The target is D-aminoacyl-tRNA deacylase from Photorhabdus laumondii subsp. laumondii.

Target sequence: MIALIQRVTQANVVVKNEVVGEIGHGLLVLLGVEKGDDQQKAKRLCEKVIGYRIFSDEQDKMNLNVQQIGGSLLVVSQFTLAADTQKGMRPSFSGGAAPDKADELYRYFVEQCRQSGVKTEIGRFAADMKVSLTNDGPVTFWLQV

Starting binder sequence: RKFIQKLEIEQIIPIKNKKGEIILEMRIIIVLESSIFEDKNGEEYLEEKIVGLKVDIEKIKSN

This is the structural model for those sequences.
């Protein structure tokens, strides 16, 4: 399971001209669900995302995680993150989970984030989405379990 | 043709001077169209293409 995280000062998702998710200071999380993912991997990735020390402390060092700064998560499903790019000049979806499984684990991941006590907003699975963000840094990491 | 998703991503990247003051903003808009197709054997394959790209730079402060 893959989380491409970006540190933001604000972000939102618009579907059909309606804001469906919006955060201030925190992380935009692009979630890719891979073949063979399960709830245990989703929980471990949630812990990794929330615990990742990329926010500045009072000495301007990246020692704080999103929970310690009272930040929020905006979680957006991005199925192309799970694409297999190792063979040929054609991206393959063979590394990605089926849509129904991906939706199930996406929702479970979000549930785990909320149960950890972090304010978690979501996009809309399999919808046409307009994602807007202001980078804080920029700071970007690829987290995988 | 089995699954089509359009994703528009607007990123604003503030550029700071040595004092930490924002002097420029880059605005990057990328529009992606992604599809999952099925071949004659029932195997899925992915297509993704950029259908829009815009880059704007706005000066916020001058020295």
């Amino acid at each position: 399971m893959i989380a491409l995280i970006q540190r933001v000062t604000q972000a939102n998702v618009v579907v059909k001209n309606e804001v469906v998710g919006e955060i201030g200071h925190g992380l935009l999380v692009l979630l890719g669900v891979e073949k063979g993912d399960d709830q245990q991997k989703a929980k471990r990735l949630c812990e990794k995302v929330i615990g990742y020390r990329i926010f500045s402390d009072e000495q301007d060092k990246m020692n704080l995680n999103v929970q310690q700064i009272g930040g929020s998560l905006l979680v957006v499903s991005q199925f192309t993150l799970a694409a297999d790019t190792q063979k040929g000049m054609r991206p393959s979806f063979s590394g990605g989970a089926a849509p129904d499984k991906a939706d199930e684990l996406y929702r479970y991941f979000v549930e785990q984030c909320r149960q950890s006590g972090v304010k978690t907003e979501i996009g809309r699975f399999a919808a046409d989405m307009k994602v807007s963000l202001t980078n804080d840094g920029p700071v970007t990491f690829w987290l995988q379990v | 043709r089995k699954f089509i998703q359009k994703l528009e991503i607007e990123q604003i990247i503030p550029i700071k001077n040595k004092k930490g003051e924002i002097i420029l903003e880059m605005r990057i808009i990328i529009v992606l169209e992604s599809s999952i197709f099925e071949d004659k054997n029932g195997e899925e394959y992915l297509e993704e293409k950029i259908v829009g790209l815009k880059v704007d730079i706005e000066k916020i402060k001058s020295n």

Nothing here has been measured in an assay; all structures and effects on binding are computed predictions.

Round 1 mutates binder Met26 to Glu, Val31 to Ile and Val51 to Lys, and the variant is predicted to bind much like the starting design. These positions, on the second and third strands, make no stable contact with the target before or after, which may explain their tolerance. The starting design remains the running best.

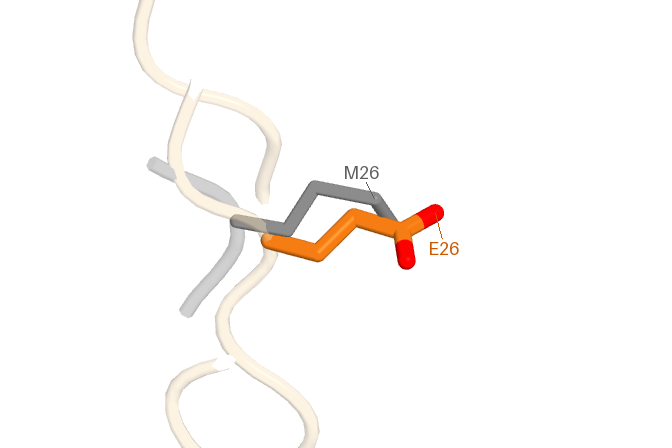
Binder Met26 to Glu, with the old side chain in gray and the new in orange; target residues, blue in close-ups, are too distant to appear here. In every panel, a dashed line is a polar contact in that particular model; the text counts only contacts that most of the models share.

Taken together, the round 2 mutations, Glu8 to Arg, Ile12 to Leu and Ser34 to Trp, are predicted to disfavor binding and are dropped. Positions 8 and 12 of the first strand keep their backbone hydrogen bonds to the target, and Trp34 rests against target Gln78 and Thr80. However, Arg8 puts a positive charge beside target Lys130, where Glu8 formed a salt bridge, a plausible source of the loss.

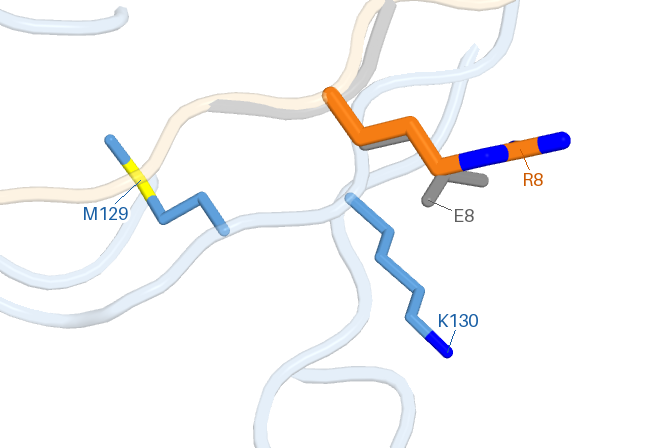
Binder Glu8 to Arg, beside target Met129 and Lys130.

For Ile12 to Leu and Ile13 to Tyr in round 3, predicted binding is essentially unchanged, and the running best stands. Leu12 lies against target Thr134 and Tyr13 against target Asn135 and Pro138, as the isoleucines did. This end of the first strand seems to accept several bulky shapes.

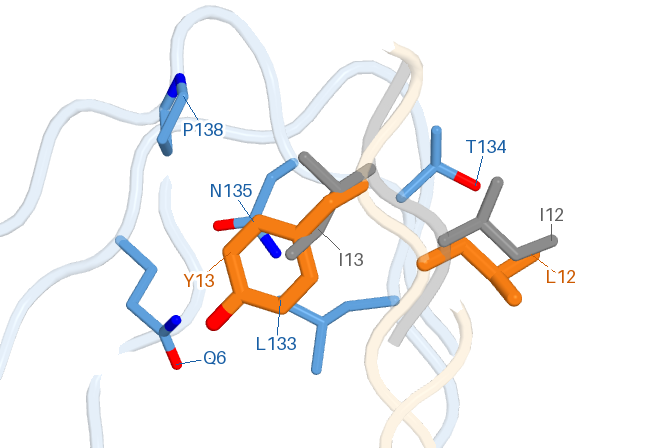
Binder Ile12 to Leu and Ile13 to Tyr, with target Leu133, Thr134, Asn135 and Pro138.

In round 4, the computed outcome for Leu7 to Met, Glu8 to Ile and Gln11 to Lys is a tie with the running best, and none is kept. Binder position 7 shifts its packing from target Met129 to Val131, and Lys11 preserves the hydrogen bonds to target Gln6 and Asn135. Ile8 cannot form a salt bridge with target Lys130, but binder Glu10 takes over that pairing, perhaps compensating.

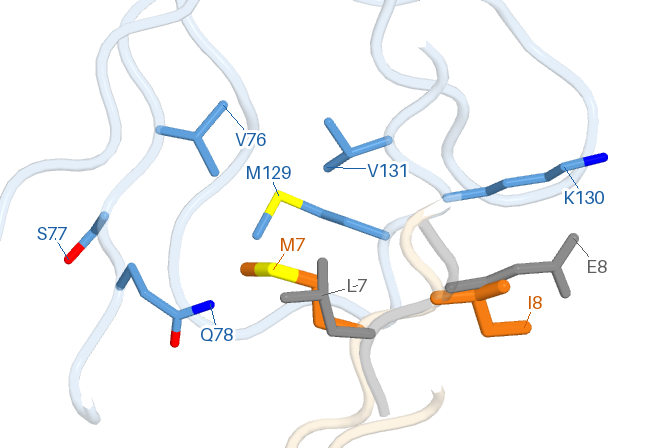
Binder Glu8 to Ile and Leu7 to Met, with target Met129, Lys130 and Val131.

With Gln5 to Arg, Leu46 to Ile and Gly52 to Ser swapped in, round 5 yields a stronger predicted binder, which becomes the running best. Binder Gln5 touched target Phe79 and hydrogen-bonded to the target Ala127 backbone; the longer Arg5 bonds to the backbone of target Ser77 and lies along Ala126 and Ala127. On the third strand, position 46 trades target Phe79 and Thr80 for Pro99, while binder Glu48 gains packing and a hydrogen bond with target Phe79. Ser52 has no lasting contact, so the other mutations are the likelier contributors.

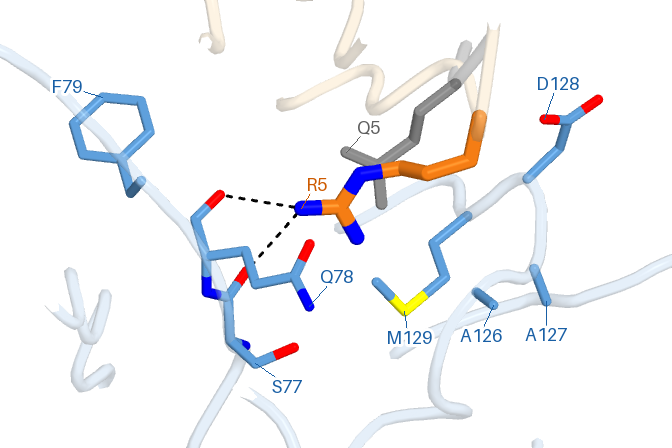
Binder Gln5 to Arg, with target Ser77, Phe79, Ala126 and Ala127.

As a set, Arg5 to Gln, Ile46 to Leu and Asp56 to Tyr in round 6 appear to weaken modelled binding and are discarded. The binder shifts on the target: Gln5 touches target Phe79 without the bond to Ser77, and Leu46 meets target Thr80 and Phe93 in place of Pro99. Position 56 stays out of contact, suggesting that the two reversions undo the earlier gain.

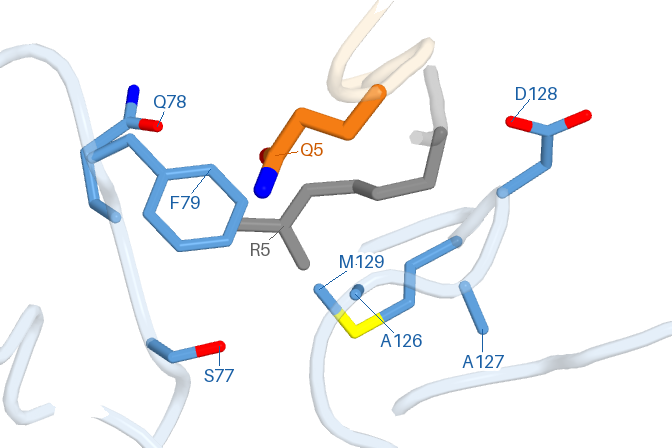
Binder Arg5 to Gln, with target Ser77, Phe79, Ala126 and Ala127.

Round 7 introduces Ile13 to Trp and Ile46 to Leu; the prediction is about level with the running best, which is retained. Trp13 covers target Asn135 and Pro138 as isoleucine did, and Leu46 here keeps target Pro99 while adding Phe79. Since leucine is tolerated in this setting, position 5 becomes the likelier explanation for rounds 5 and 6.

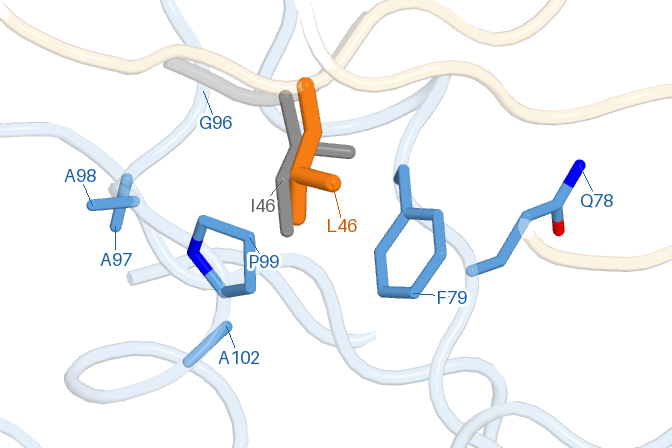
Binder Ile46 to Leu, with target Gln78, Phe79 and Pro99.

In round 8, the expected result of Arg5 to Trp, Tyr45 to Asp and Glu48 to Thr is neither gain nor loss, so none is adopted. Trp5 lacks the bond to target Ser77 but still lies along Ala126 and Ala127, hinting that a large side chain can serve without that bond. Asp45 turns packing against target Lys35 into a salt bridge, and Thr48 maintains the hydrogen bond to the target Phe79 backbone.

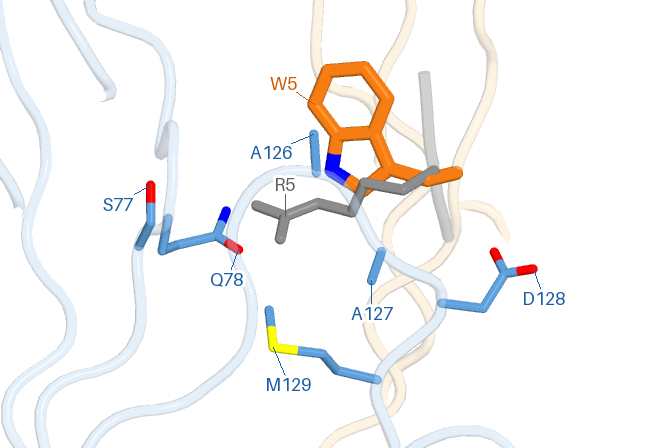
Binder Arg5 to Trp, with target Ser77, Ala126 and Ala127.

Changing Ile9 to Met and Gln11 to Gly in round 9 leaves a weaker predicted binder, which is set aside. Met9 settles against target Leu30 and Val131, which isoleucine only grazed. Gly11, however, loses the hydrogen bonds to target Gln6 and Asn135 and most contact with Leu133. That loss, along with glycine's flexibility in a strand, probably outweighs the added packing.

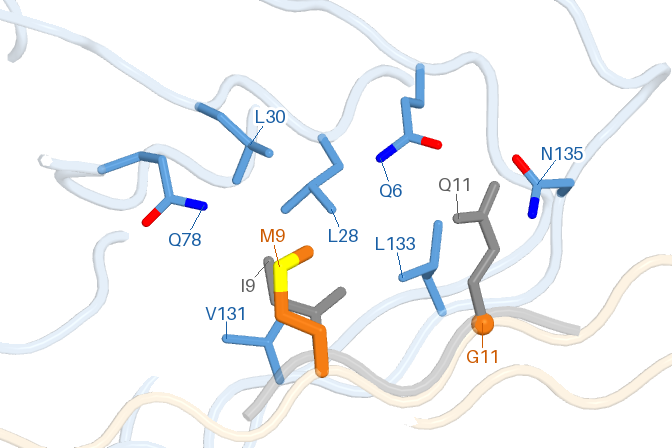
Binder Ile9 to Met and Gln11 to Gly, with target Gln6, Leu30, Val131, Leu133 and Asn135.

Considered jointly, Lys6 to Met, Gln11 to Asn and Glu48 to Leu in round 10 are predicted to disfavor binding slightly and are not kept. Met6 retains the backbone bonds to target Asp128 and Met129. The shorter Asn11 still reaches target Asn135 but no longer bonds to target Gln6. Leu48 moves to target Phe93, its nonpolar side chain unable to bond to the Phe79 backbone. Either missing bond could contribute.

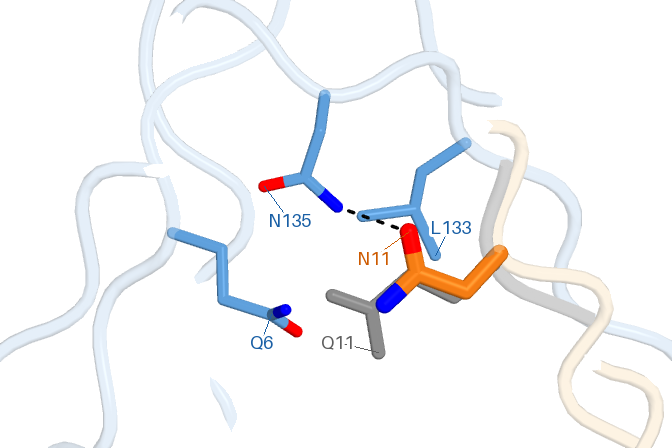
Binder Gln11 to Asn, with target Gln6, Leu133 and Asn135.

For Glu8 to Phe and Gln11 to Lys in round 11, computed binding is weakened, and the running best stands. Lys11 again keeps the bonds to target Gln6 and Asn135, while Phe8 touches target Lys130 without pairing with its charge. Unlike in round 4, binder Glu10 supplies no replacement salt bridge. This may explain the difference, although binder Glu48 also loses its hold on target Phe79.

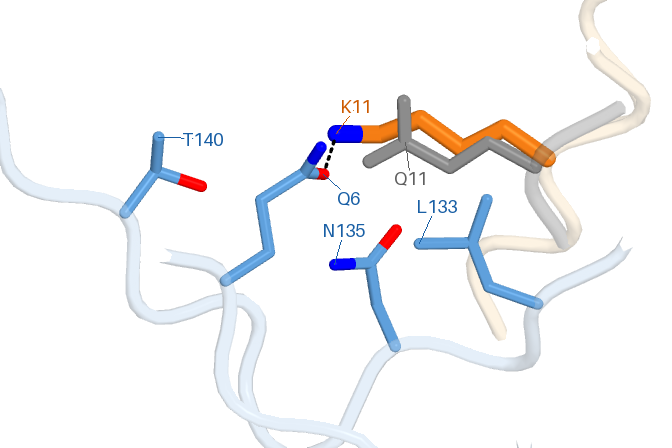
Binder Gln11 to Lys, with target Gln6, Leu133, Asn135 and Thr140.

In round 12, the predicted outcome for Arg1 to Gly, Leu24 to Phe and Ile30 to Thr is a draw, leaving the running best in place. Neither the terminal residue nor the two second-strand positions engage the target in either form. Binder Glu48 loses contact with target Phe79 here too, so that change need not be costly.

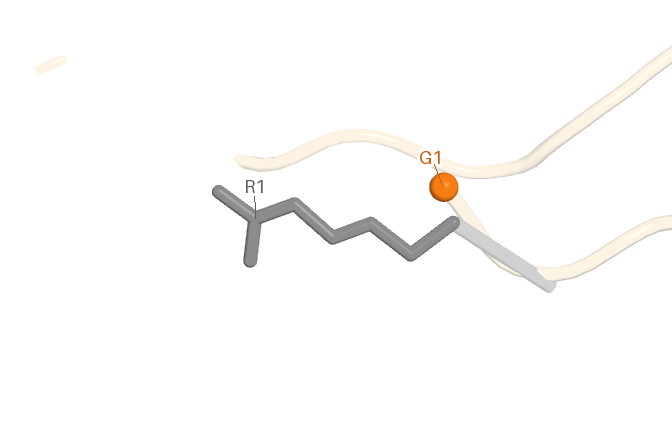
Binder Arg1 to Gly, with no target residue near enough to draw.

With Glu8 to Trp, Ile12 to Ser and Glu48 to Asn, the round 13 binder is probably weaker in the prediction and is not carried forward. Ser12 keeps the backbone pairing with target Leu133 and Asn135. Asn48 bonds to the backbone of target Gln78 and Phe79 but gives up packing against Phe79 and Thr80. Trp8 forfeits the salt bridge to target Lys130, again a possible cause.

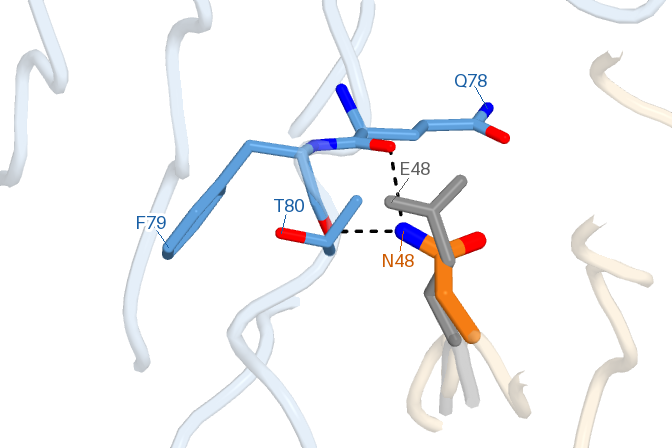
Binder Glu48 to Asn, with target Gln78, Phe79 and Thr80.

In combination, Glu8 to Gly, Ile9 to Val and Pro14 to Thr in round 14 are predicted to disfavor binding severely and are rejected. The binder can no longer be placed reliably, so no new contacts are available to explain the result. Glu8 paired with the backbone of target Met129 and Val131, Ile9 brushed target Leu30, and Pro14 touched target Thr134. Glycine may destabilize the pairing strand, but this is conjecture.

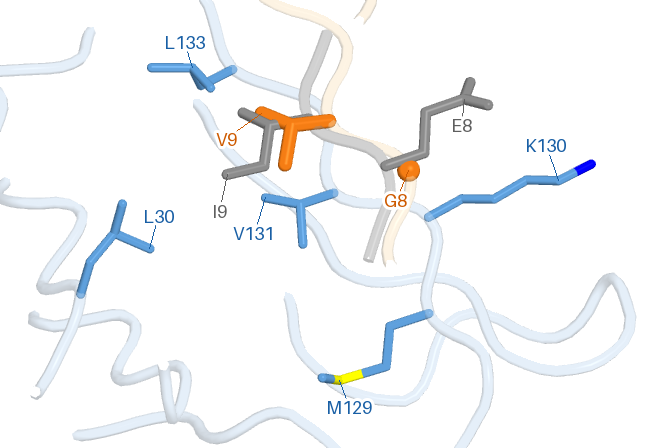
Binder Glu8 to Gly and Ile9 to Val, with target Leu30, Met129, Lys130, Val131 and Leu133.

Round 15 introduces Ile4 to Phe and Leu32 to Tyr; predicted binding improves, and both enter the running best. Where Ile4 touched only target Ala126, Phe4 also meets target Phe79 and Phe125, aromatic neighbors well suited to its ring. On the second strand, Tyr32 hydrogen-bonds to target Gln78, whereas leucine made no lasting contact. Either mutation may account for the gain, as may a new salt bridge between binder Glu43 and target Lys35.

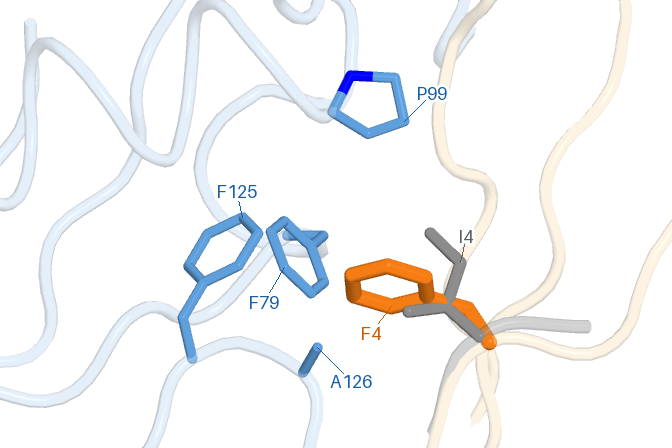
Binder Ile4 to Phe, with target Phe79, Pro99, Phe125 and Ala126.

In round 16, the computed outcome for Arg1 to Gly, Phe3 to Tyr and Met26 to Lys is a gain, and this variant becomes the running best. Binder Phe3 only skimmed target Asp128, whereas Tyr3, with its added hydroxyl, hydrogen-bonds to it. Positions 1 and 26 remain out of contact, making Tyr3 the most plausible contributor, though it is not tested alone.

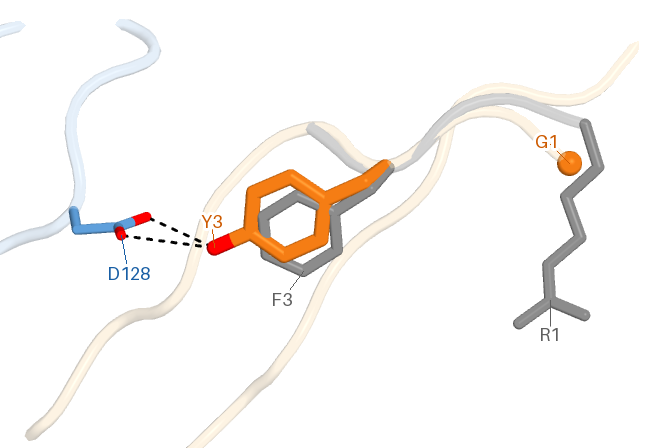
Binder Phe3 to Tyr and Arg1 to Gly, with target Asp128.

After Ser35 to Tyr, Ile50 to Gln and Ile60 to Val in round 17, the variant is expected to bind about as well as the running best, and none is retained. These second-strand, third-strand and loop positions have no persistent target contact before or after, consistent with the neutral result.

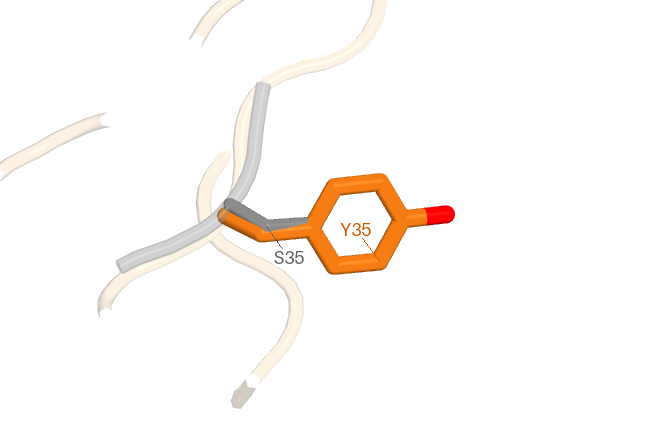
Binder Ser35 to Tyr, with no target residue near enough to draw.

The best design overall comes from round 16 and is predicted to bind far better than the start, with a confidently modelled interface. It carries Arg1 to Gly, Phe3 to Tyr, Ile4 to Phe, Gln5 to Arg, Met26 to Lys, Leu32 to Tyr, Leu46 to Ile and Gly52 to Ser.

Final binder sequence: GKYFRKLEIEQIIPIKNKKGEIILEKRIIIVYESSIFEDKNGEEYIEEKIVSLKVDIEKIKSN

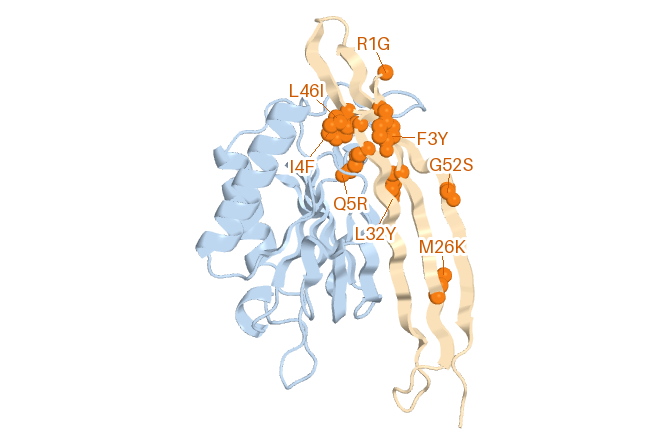
The final complex, with the target in pale blue, the binder in pale orange and side chains that differ from the start as orange spheres.

The predictions favor a binder whose first strand pairs, through the backbone of positions 6, 8, 10 and 12, with target Met129 to Asn135. Ahead of that stretch, they favor a hydrogen-bond donor at position 3 for target Asp128, an aromatic ring at 4 for target Phe79 and Phe125, and a large residue such as Arg at 5. Position 11 suits a long polar side chain that reaches target Gln6 and Asn135, while 12 and 13 accept varied bulky residues. Glu is the safest choice at 8, beside target Lys130, although the final model shows packing there without the salt bridge.

On the other strands, the favored design places Tyr32 by target Thr80, an aliphatic residue at 46 against target Phe79 and Pro99, a polar residue at 48 by the target Phe79 backbone, and acidic residues at 39 and 43 near target Lys35. All these preferences are inferred from grouped mutations. The predictions argue against glycine in the pairing strand, shortening position 11, and replacing Glu8 without another acidic partner for target Lys130, and they show no benefit from mutating only positions outside the interface.